# Mutating a nanobody against the ribosomal silencing factor RsfS

The target is bacterial ribosomal silencing factor RsfS: MHCLTTEKSHLAINSKERVQSCIDACHSRNALDVVALDISGLTTIADYFIICSGTSEIQMRAVAEAVEDVFDKEKLPCRREGTGKWLLVDGGDVIIHIFHEDTRRFYELEKLWADAKVMGD

The starting binder is a nanobody, numbered sequentially along its chain: QVQLQESGGGLVQAGGSLRLSCAASGSTSRLNRLGWYRQAPGKQRELVAVIVSKSTDYADSVKGRFTISRDNAKNTVYLQMDSLRPEDTAVYYCNALNLNSPPENYWGQGTQVTVSS

Computed backbone of the complex, before any changes:
């Protein structure tokens, strides 16, 4: 998504801090293998992916709630989507993928862009 | 709704080549991660190749022998398989995901590849 003005520039500056806050939120609910990828030069899907795992669907929902609180505290929109073994929280320029650990191993989303890792475990 | 249809499988001698095709139909505009998986008898389904935008990656066992590509005008993804080996024998499945909101995941029915020694 492109904000055509100075607002996009300000959001881009804060995005790294927001990525770190989302990583911290994931850890606060004991998410596993939290990884952040800067994909802004690689695709138009988003600027950042955060990928993490939970061991149960209940834990995965708790992780999603903690991530949503980061956006709520900053008064930014986000959307939780998905069910079961794959949830995401879509914050526009940052998308947080929350998998059950079996599903994460199966899809291996981060393998494609292993060199794009910027933060996380 | 999206439907994926694989074709191009068959029996081939070791060292030979096959090209698999996966035609996508329906509401395909959000699908942004396309790939091929395979499942050999008695084994779990495993990733073979993936493409997102222009980025590609491969399982170690097929690097240098297999090439994934796509033709957006035809909504088709291909797997060119060269230097085939008996251990490449498997059912090959096409997979398509949307990595944005809402997440989507589609599978084809599979096509058999059999490599004889």
């Amino acid at each position: 998504m492109h904000c055509l003005t100075t607002e996009k520039s300000h959001l881009a500056i804060n995005s790294k801090e927001r990525v770190q806050s989302c990583i911290d939120a994931c850890h606060s609910r004991n998410a596993l293998d939290v990884v952040a990828l800067d994909i802004s030069g690689l695709t138009t899907i988003a600027d950042y992916f955060i990928i993490c795992s939970g061991t149960s669907e209940i834990q995965m929902r708790a992780v999603a709630e903690a991530v949503e609180d980061v956006f709520d505290k900053e008064k930014l929109p986000c959307r939780r989507e998905g069910t079961g073994k794959w949830l995401l929280v879509d914050g526009g320029d940052v998308i947080i993928h929350i998998f059950h650990e079996d599903t994460r191993r199966f899809y291996e989303l981060e393998k494609l862009w292993a060199d794009a890792k910027v933060m996380g475990d | 709704q999206v439907q994926l249809q694989e074709s191009g499988g068959g029996l081939v001698q070791a060292g030979g080549s096959l090209r698999l095709s996966c035609a996508a139909s329906g509401s395909t505009s959000r699908l942004n991660r396309l790939g091929w998986y395979r499942q050999a008898p008695g084994k779990q389904r495993e990733l073979v190749a993936v493409i997102v935008s222009k980025s590609t990656d491969y399982a170690d066992s097929v690097k240098g022998r297999f090439t994934i590509s796509r033709d957006n005008a035809k909504n088709t993804v291909y797997l060119q398989m060269d230097s085939l080996r008996p251990e490449d024998t498997a059912v090959y499945y096409c997979n398509a995901l949307n990595l944005n909101s809402p997440p989507e995941n589609y599978w084809g029915q599979g096509t058999q590849v059999t490599v004889s020694s």

All structures and effects described here come from computation, not from experiment.

## Variant 1

The binder receives asparagine in place of Tyr58 in CDR2, and phenylalanine in place of Asn98 and histidine in place of Ser101 in CDR3. In the parent, the best design so far, Tyr58 hydrogen-bonds through its backbone to the target's Lys111, Asn98 grazes Trp86, and Ser101 hydrogen-bonds to Glu81 and rests on Asp90.

When evaluated, the mutations hurt predicted binding, and the parent stays. His101 lies against the same acids without a hydrogen bond, Asn58 only brushes Lys111, and Phe98 finds no stable partner. The binder's Asp57 also loses its salt bridge to Lys111. The lost polar contacts probably explain the decline.

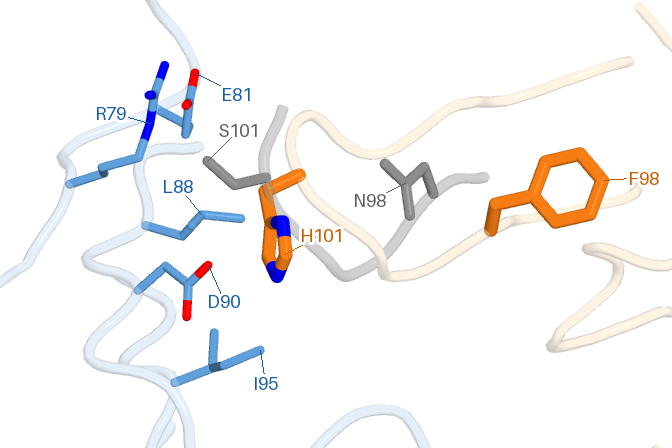
Histidine in place of Ser101 and phenylalanine in place of Asn98 near the target's Glu81 and Asp90, with old side chains gray, new ones orange and target residues blue. In every panel, a dashed line is a polar contact in that particular model; the description keeps to bonds found in a majority of the models.

## Variant 2

CDR2 takes glutamate in place of Ser53 and arginine in place of Ser55. Ser53 touches the target's Thr43, while Ser55 lies against Leu112 and Trp113 and hydrogen-bonds to the latter.

When these mutations are introduced, the modelled complex is tighter, and the variant becomes the parent. Glu53 hydrogen-bonds to the target's Thr43 and Thr44, including the Thr44 backbone. Arg55 still lies along Leu112 and Trp113, and adds a hydrogen bond to the Leu112 backbone and a salt bridge to Asp115. The longer side chains appear to reach polar partners that serine cannot, though their separate shares are unknown.

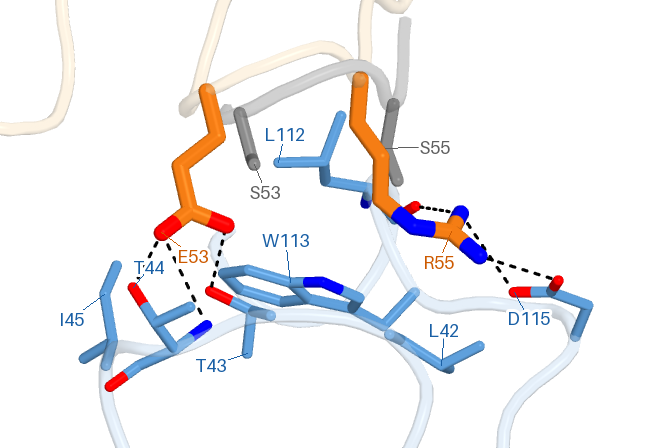
Glutamate in place of Ser53 and arginine in place of Ser55, with the target's Thr43, Thr44, Leu112, Trp113 and Asp115.

## Variant 3

The only mutation is arginine in place of Asn100 in CDR3. The asparagine hydrogen-bonds to the backbone of the target's Ile45 and touches Ile95.

Predicted recognition of the target is better, and Arg100 is carried forward. It keeps those contacts, hydrogen-bonds to the Gly92 backbone and forms a salt bridge with Asp90. The gain belongs to this mutation, probably because arginine can cross a nonpolar surface and deliver its charge to an acid beyond.

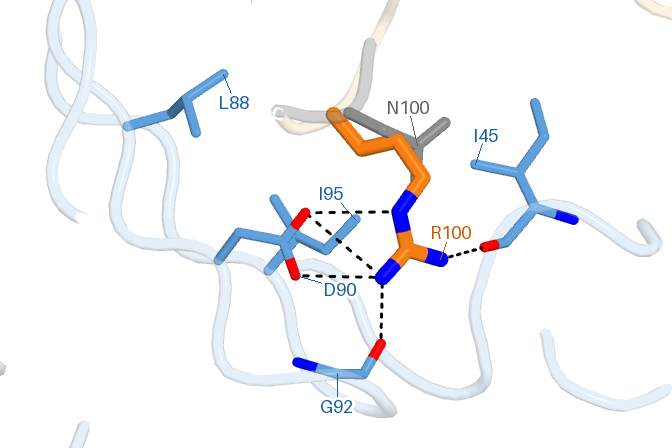
Arginine in place of Asn100, among the target's Ile45, Asp90, Gly92 and Ile95.

## Variant 4

This variant has glutamate in place of Asp57 in CDR2, with tyrosine in place of both Arg100 and Asn105 in CDR3. Asp57 and Arg100 form salt bridges with the target's Lys111 and Asp90, respectively, and Asn105 hydrogen-bonds to Tyr107.

Computed binding deteriorates sharply, so the parent is retained. Glu57 touches Lys111 and Leu112 without an ion pair, Tyr100 keeps Ile45 and Ile95 but loses Asp90 and Gly92, and Tyr105 hardly reaches Tyr107. Nonpolar contact apparently cannot repay so many polar losses at once.

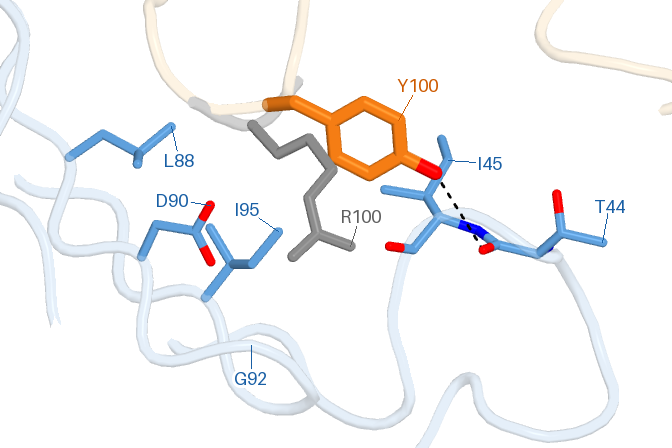
Tyrosine in place of Arg100, with the target's Ile45, Asp90, Gly92 and Ile95.

## Variant 5

The mutations are tyrosine in place of Arg33 in CDR1 and serine in place of Asp57 in CDR2. Arg33 hydrogen-bonds to the backbone of the target's Tyr107 and leans on Leu109, while Asp57 pairs with Lys111.

This binder is predicted to hold the target about as well as the parent, which stays. Tyr33 covers Leu109 and Leu112, and Ser57 touches Leu112. The binder's Asp60 takes over the salt bridge to Lys111, which, with the new packing, may offset the losses.

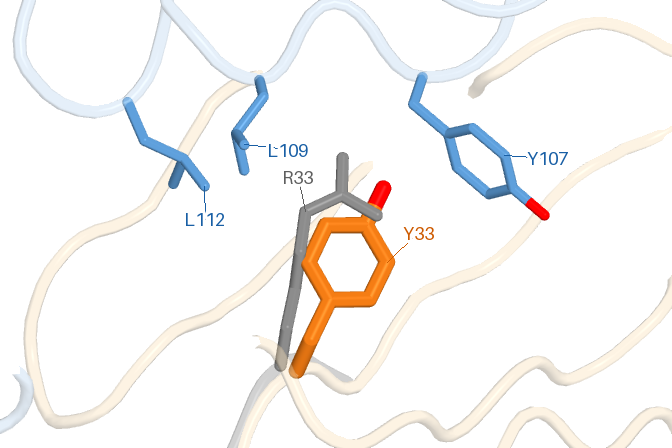
Tyrosine in place of Arg33, beside the target's Tyr107, Leu109 and Leu112.

## Variant 6

Isoleucine goes in place of Val52 in CDR2 and asparagine in place of Leu99 in CDR3. Val52 sits against the target's Leu112 and Trp113. Leu99 contacts Ile45, Phe49 and Leu109, and its backbone hydrogen-bonds to His97.

Predicted affinity stands far below that of the parent, and both mutations are dropped. Ile52 keeps the valine's partners, whereas Asn99 retains only Phe49 and the backbone bond. A polar amide in a hydrophobic patch is the likelier cause, although crowding by Ile52 cannot be excluded.

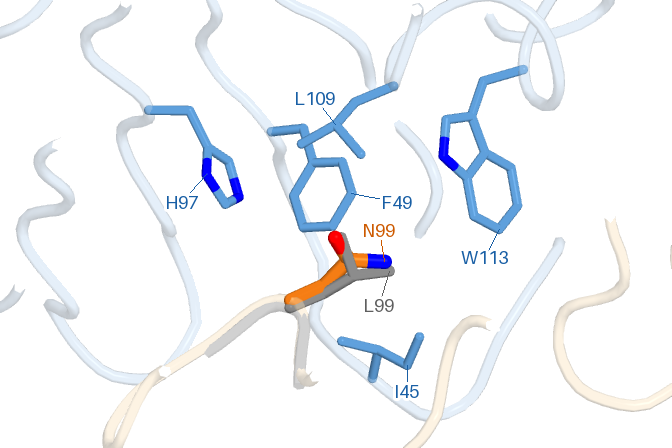
Asparagine in place of Leu99, near the target's Ile45, Phe49, His97 and Leu109.

## Variant 7

The binder receives proline in place of Arg55 in CDR2 and asparagine in place of Ser101 in CDR3. Arg55 spans the target's Leu42, Leu112, Trp113 and Asp115. In this parent, Ser101 hydrogen-bonds to Arg79, Glu81 and, by its backbone, Asp90.

On evaluation, the pair greatly harms predicted binding and is discarded. Pro55 touches only Leu112, while Asn101 rests on Glu81 and hydrogen-bonds to Asp90. Losing the arginine's reach and charge probably matters most, and proline may also strain the loop.

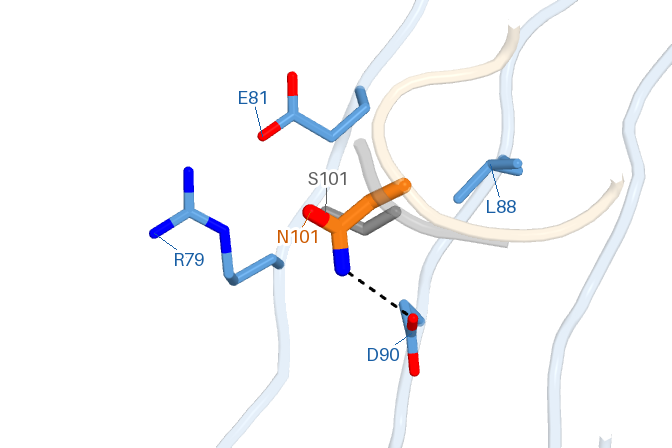
Asparagine in place of Ser101, with the target's Arg79, Glu81 and Asp90.

## Variant 8

Here isoleucine stands in place of Asn32 in CDR1 and tyrosine in place of Ala59 in CDR2. Asn32 rests on the target's Ile45, and Ala59 just brushes Lys111.

With these mutations, the modelled complex is much weaker, and the parent stays. Ile32 still touches Ile45, and Tyr59 makes no lasting contact. In CDR3, Leu99 and Ser101 lose their backbone bonds to the target's His97 and Asp90. The effect may be indirect, since contacts at the mutated sites do not explain it.

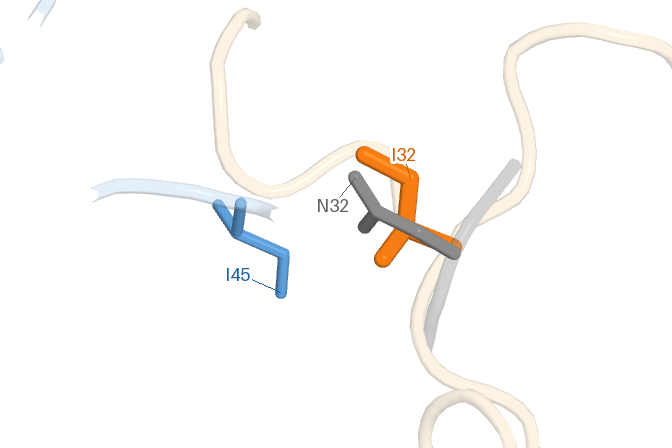
Isoleucine in place of Asn32, next to the target's Ile45.

## Variant 9

This variant combines phenylalanine in place of Arg33 in CDR1 with asparagine in place of both Val52 and Glu53 in CDR2. Arg33 contacts the target's Tyr107 and Leu109, Val52 meets Leu112 and Trp113, and Glu53 hydrogen-bonds to Thr43 and Thr44.

Predicted recognition is far poorer, and the parent is kept. The binder cannot be placed reliably on the target, so its new contacts are unknown. Because tyrosine was tolerated at position 33 in variant 5, suspicion falls more on the CDR2 mutations.

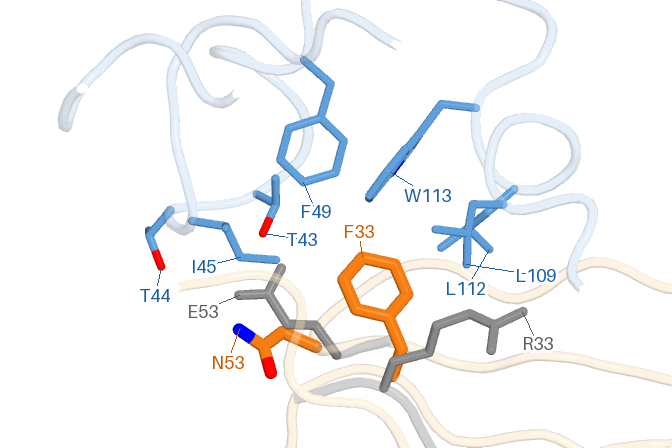
Asparagine in place of Glu53 and phenylalanine in place of Arg33, in an uncertain placement near the target's Thr43, Thr44 and Leu109.

## Variant 10

The mutations are glutamate in place of Asp57 in CDR2 and serine in place of Arg100 in CDR3. The old residues form the salt bridges to the target's Lys111 and Asp90, respectively.

Computed binding deteriorates, leaving the parent unchanged. Glu57 again touches Lys111 without pairing with it, and Ser100 only skims Ile45, Leu88, Asp90 and Ile95. Serine seems too short for this site, although Glu57 may share the blame.

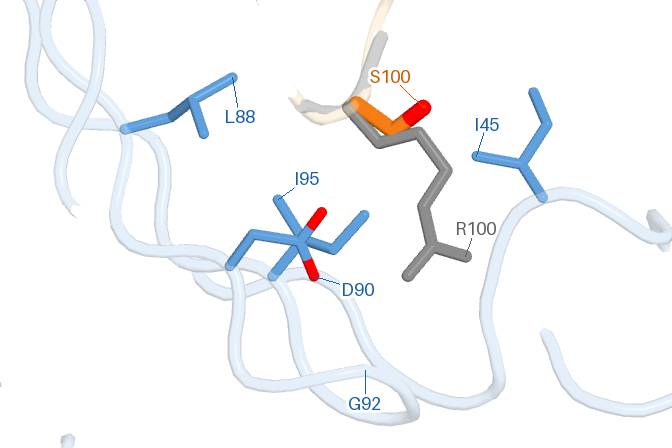
Serine in place of Arg100, facing the target's Ile45, Leu88, Asp90 and Ile95.

## Variant 11

The binder takes leucine in place of Arg33 in CDR1 and tryptophan in place of Leu99 in CDR3. Arg33 bonds to the backbone of the target's Tyr107. Both old residues touch Leu109, and Leu99 also meets Ile45, Phe49 and His97.

This binder is expected to hold the target far less well than the parent, and is set aside. Leu33 loses the hydrogen bond and scarcely reaches Leu109. Trp99 keeps the hydrophobic partners and adds Trp113, but loses the backbone bond to His97. Neighboring contacts loosen too, suggesting that the indole may be too bulky.

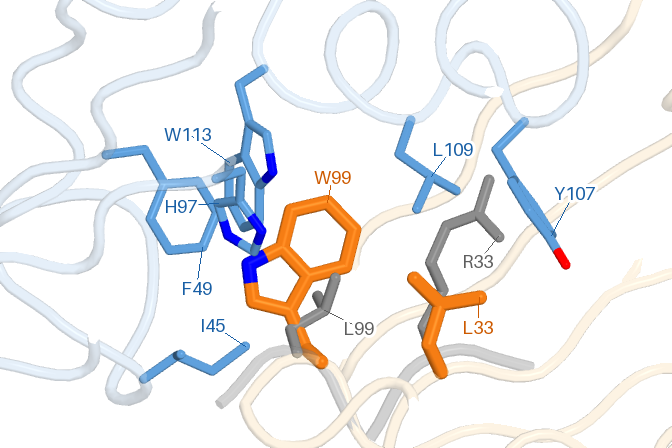
Tryptophan in place of Leu99 and leucine in place of Arg33, around the target's Phe49, Tyr107, Leu109 and Trp113.

## Variant 12

Isoleucine goes in place of Arg55 in CDR2 and leucine in place of Arg100 in CDR3. These arginines pair with the target's Asp115 and Asp90, respectively, and hydrogen-bond to its backbone.

Predicted affinity lies far below that of the parent, which is retained. Ile55 touches Leu42 and Leu112, and Leu100 touches Ile45 and Ile95. Some packing survives, but the salt bridges and hydrogen bonds are gone, a likely cause that cannot be assigned to either position alone.

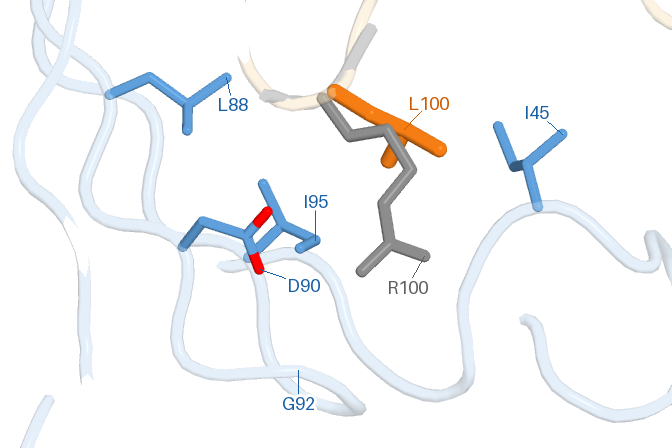
Leucine in place of Arg100, with the target's Ile45, Asp90, Gly92 and Ile95.

## Variant 13

This variant has isoleucine in place of Leu31 in CDR1, with lysine in place of Ser101 and aspartate in place of Pro103 in CDR3. Leu31 has no regular partner, Ser101 hydrogen-bonds to the target's Arg79, Glu81 and Asp90, and Pro103 touches Glu81.

When evaluated, the mutations help predicted binding, and all three enter the new parent. Asp103 rests on Gly82 and hydrogen-bonds to the side chain and backbone of Thr83. Lys101 merely lies against Glu81, and Ile31 makes no steady contact. The new hold on the Thr83 loop is the most plausible source of the gain, though it is not tested alone.

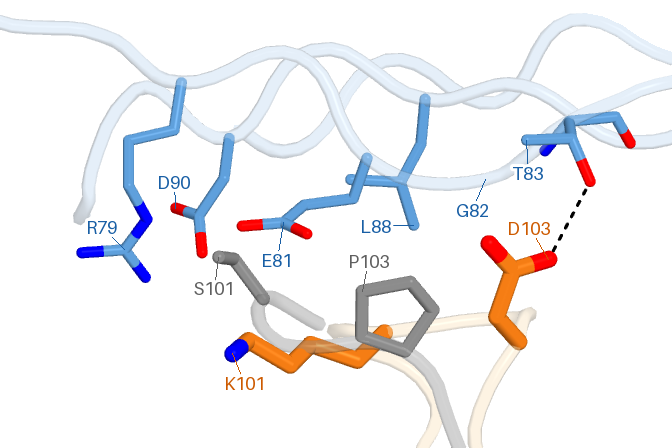
Lysine in place of Ser101 and aspartate in place of Pro103, beside the target's Glu81, Gly82 and Thr83.

## Variant 14

CDR3 receives leucine in place of Arg100 and serine in place of Lys101. Arg100 contacts the target's Ile45, Asp90, Gly92 and Ile95, while Lys101 lies on Glu81.

With this pair introduced, the modelled complex is essentially no different, and the parent stays. Leu100 packs against Ile45 and Ile95, and Ser101 regains its hydrogen bond to Glu81, perhaps compensating for the lost salt bridge. Arg100 is thus replaceable in this setting, which points toward Arg55 as the costlier loss in variant 12.

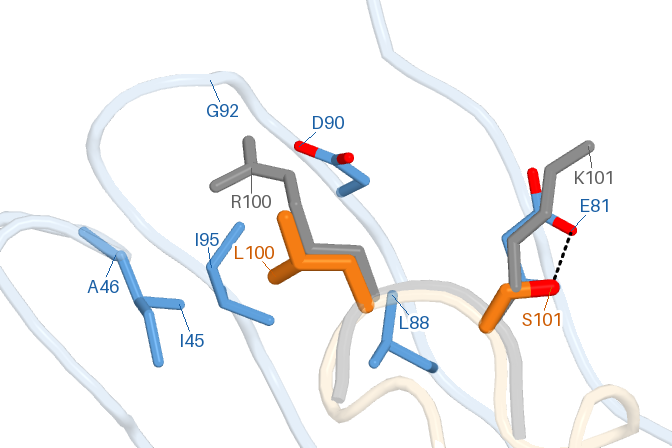
Leucine in place of Arg100 and serine in place of Lys101, near the target's Ile45, Glu81, Asp90 and Ile95.

## Variant 15

The single mutation is glutamine in place of Tyr58 in CDR2, whose backbone hydrogen-bonds to the target's Lys111.

Predicted recognition is intact but no better, so the parent is kept. Gln58 makes the same bond. A main-chain contact presumably has little need of the aromatic ring.

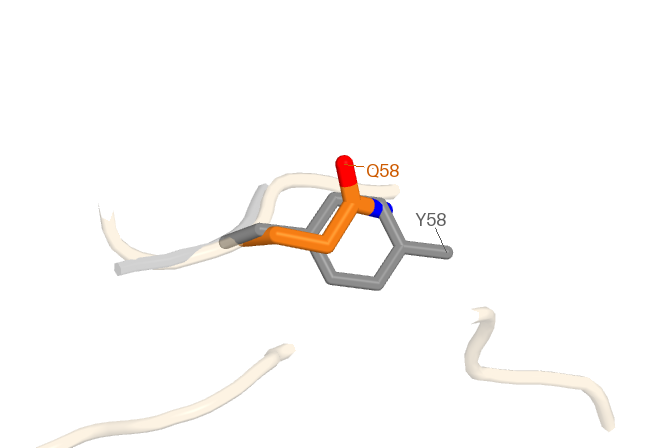
Glutamine in place of Tyr58, with no target residue near enough to be drawn.

## Variant 16

The mutations are asparagine in place of Asp57 in CDR2 and valine in place of Leu99 in CDR3. Asp57 pairs with the target's Lys111 and touches Leu112. Leu99 now lies against Trp86 and Leu109.

Computed binding holds steady, and the parent stays. Asn57 trades the salt bridge for a hydrogen bond to Glu108, and Val99 shifts to Ile45. The ion pair at position 57 again looks dispensable, and a smaller aliphatic residue seems adequate at 99.

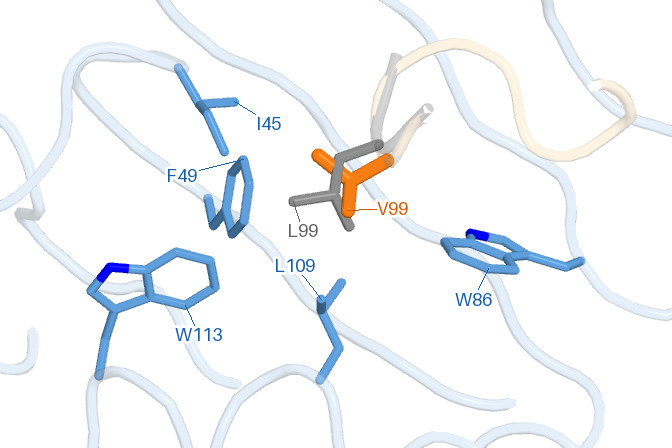
Valine in place of Leu99, among the target's Ile45, Trp86 and Leu109.

## Variant 17

The binder takes asparagine in place of Ala59 in CDR2, with lysine in place of Leu99 and threonine in place of Pro102 in CDR3. Ala59 grazes the target's Lys111, Leu99 contacts Trp86 and Leu109, and Pro102 rests on Glu81, Gly82, Trp86 and Leu88.

This binder is predicted to hold the target much less well than the parent, and is not kept. Asn59 remains marginal, and Thr102 keeps most of the proline's partners while hydrogen-bonding to the Gly82 backbone. Lys99 exchanges Trp86 and Leu109 for Phe49 and a backbone bond to His97. Its unpaired charge in a hydrophobic patch is a likely cause, echoing variant 6.

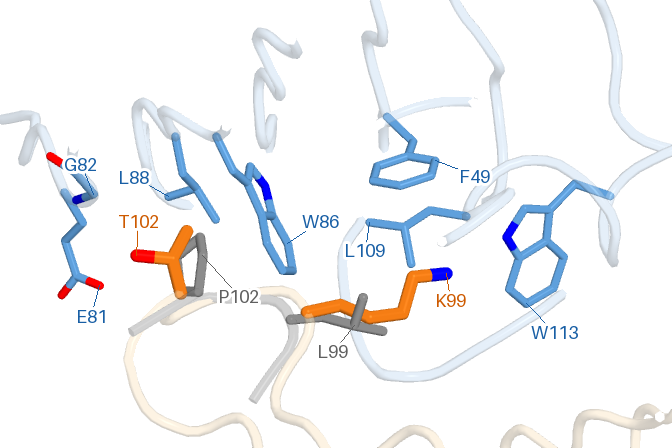
Lysine in place of Leu99 and threonine in place of Pro102, with the target's Phe49, Gly82, Trp86, Leu88 and Leu109.

## The best design

Variant 13 is the best overall: QVQLQESGGGLVQAGGSLRLSCAASGSTSRINRLGWYRQAPGKQRELVAVIVEKRTDYADSVKGRFTISRDNAKNTVYLQMDSLRPEDTAVYYCNALNLRKPDENYWGQGTQVTVSS

It differs from the start by Ile31, Glu53, Arg55, Arg100, Lys101 and Asp103. Its predicted binding is far better, and its interface is modelled with confidence.

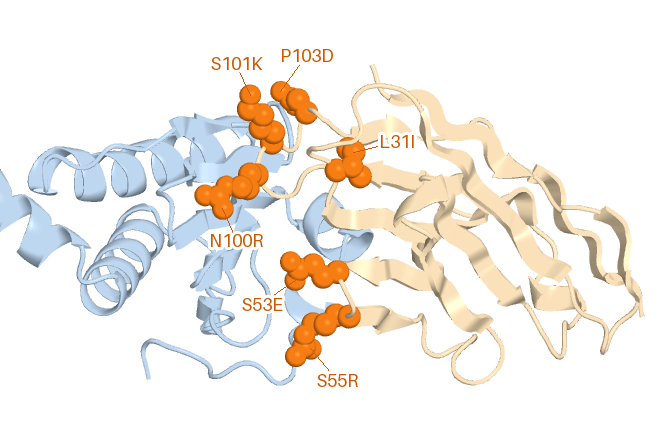
The final complex, with the target pale blue, the binder pale orange and side chains that differ from the start as orange spheres.

## What RsfS wants from a binder

The predictions favor a hydrophobic center ringed by polar side chains that reach specific partners. In the center, the binder's Val52 meets the target's Leu112 and Trp113, while Leu97, Leu99 and Pro102 gather around Trp86. Framework residues Tyr37, Arg45 and Trp107, never varied here, surround the target's Phe106. Position 99 appears to need a modest aliphatic residue such as leucine or valine.

Around this center, the favored binder residues are Glu53 for the target's Thr43 and Thr44, Arg55 for Leu112 and Asp115, Arg100 for Asp90 and the nearby backbone, and Asp103 for Thr83. Only Arg100 shows its benefit in isolation, and even it can give way to leucine when Ser101 accompanies it and Asp103 is present. Position 58 accepts glutamine. In the combinations tried, position 33 accepts tyrosine, 57 serine or asparagine, and 101 serine or lysine.

The predictions disfavor polar, charged or bulky residues at 99, loss of Arg55, and removal of several polar contacts together. Glutamate at 57 and larger residues at 59 also appear only in poorer variants. These cautions all rest on combined mutations, so they are inferences about each position.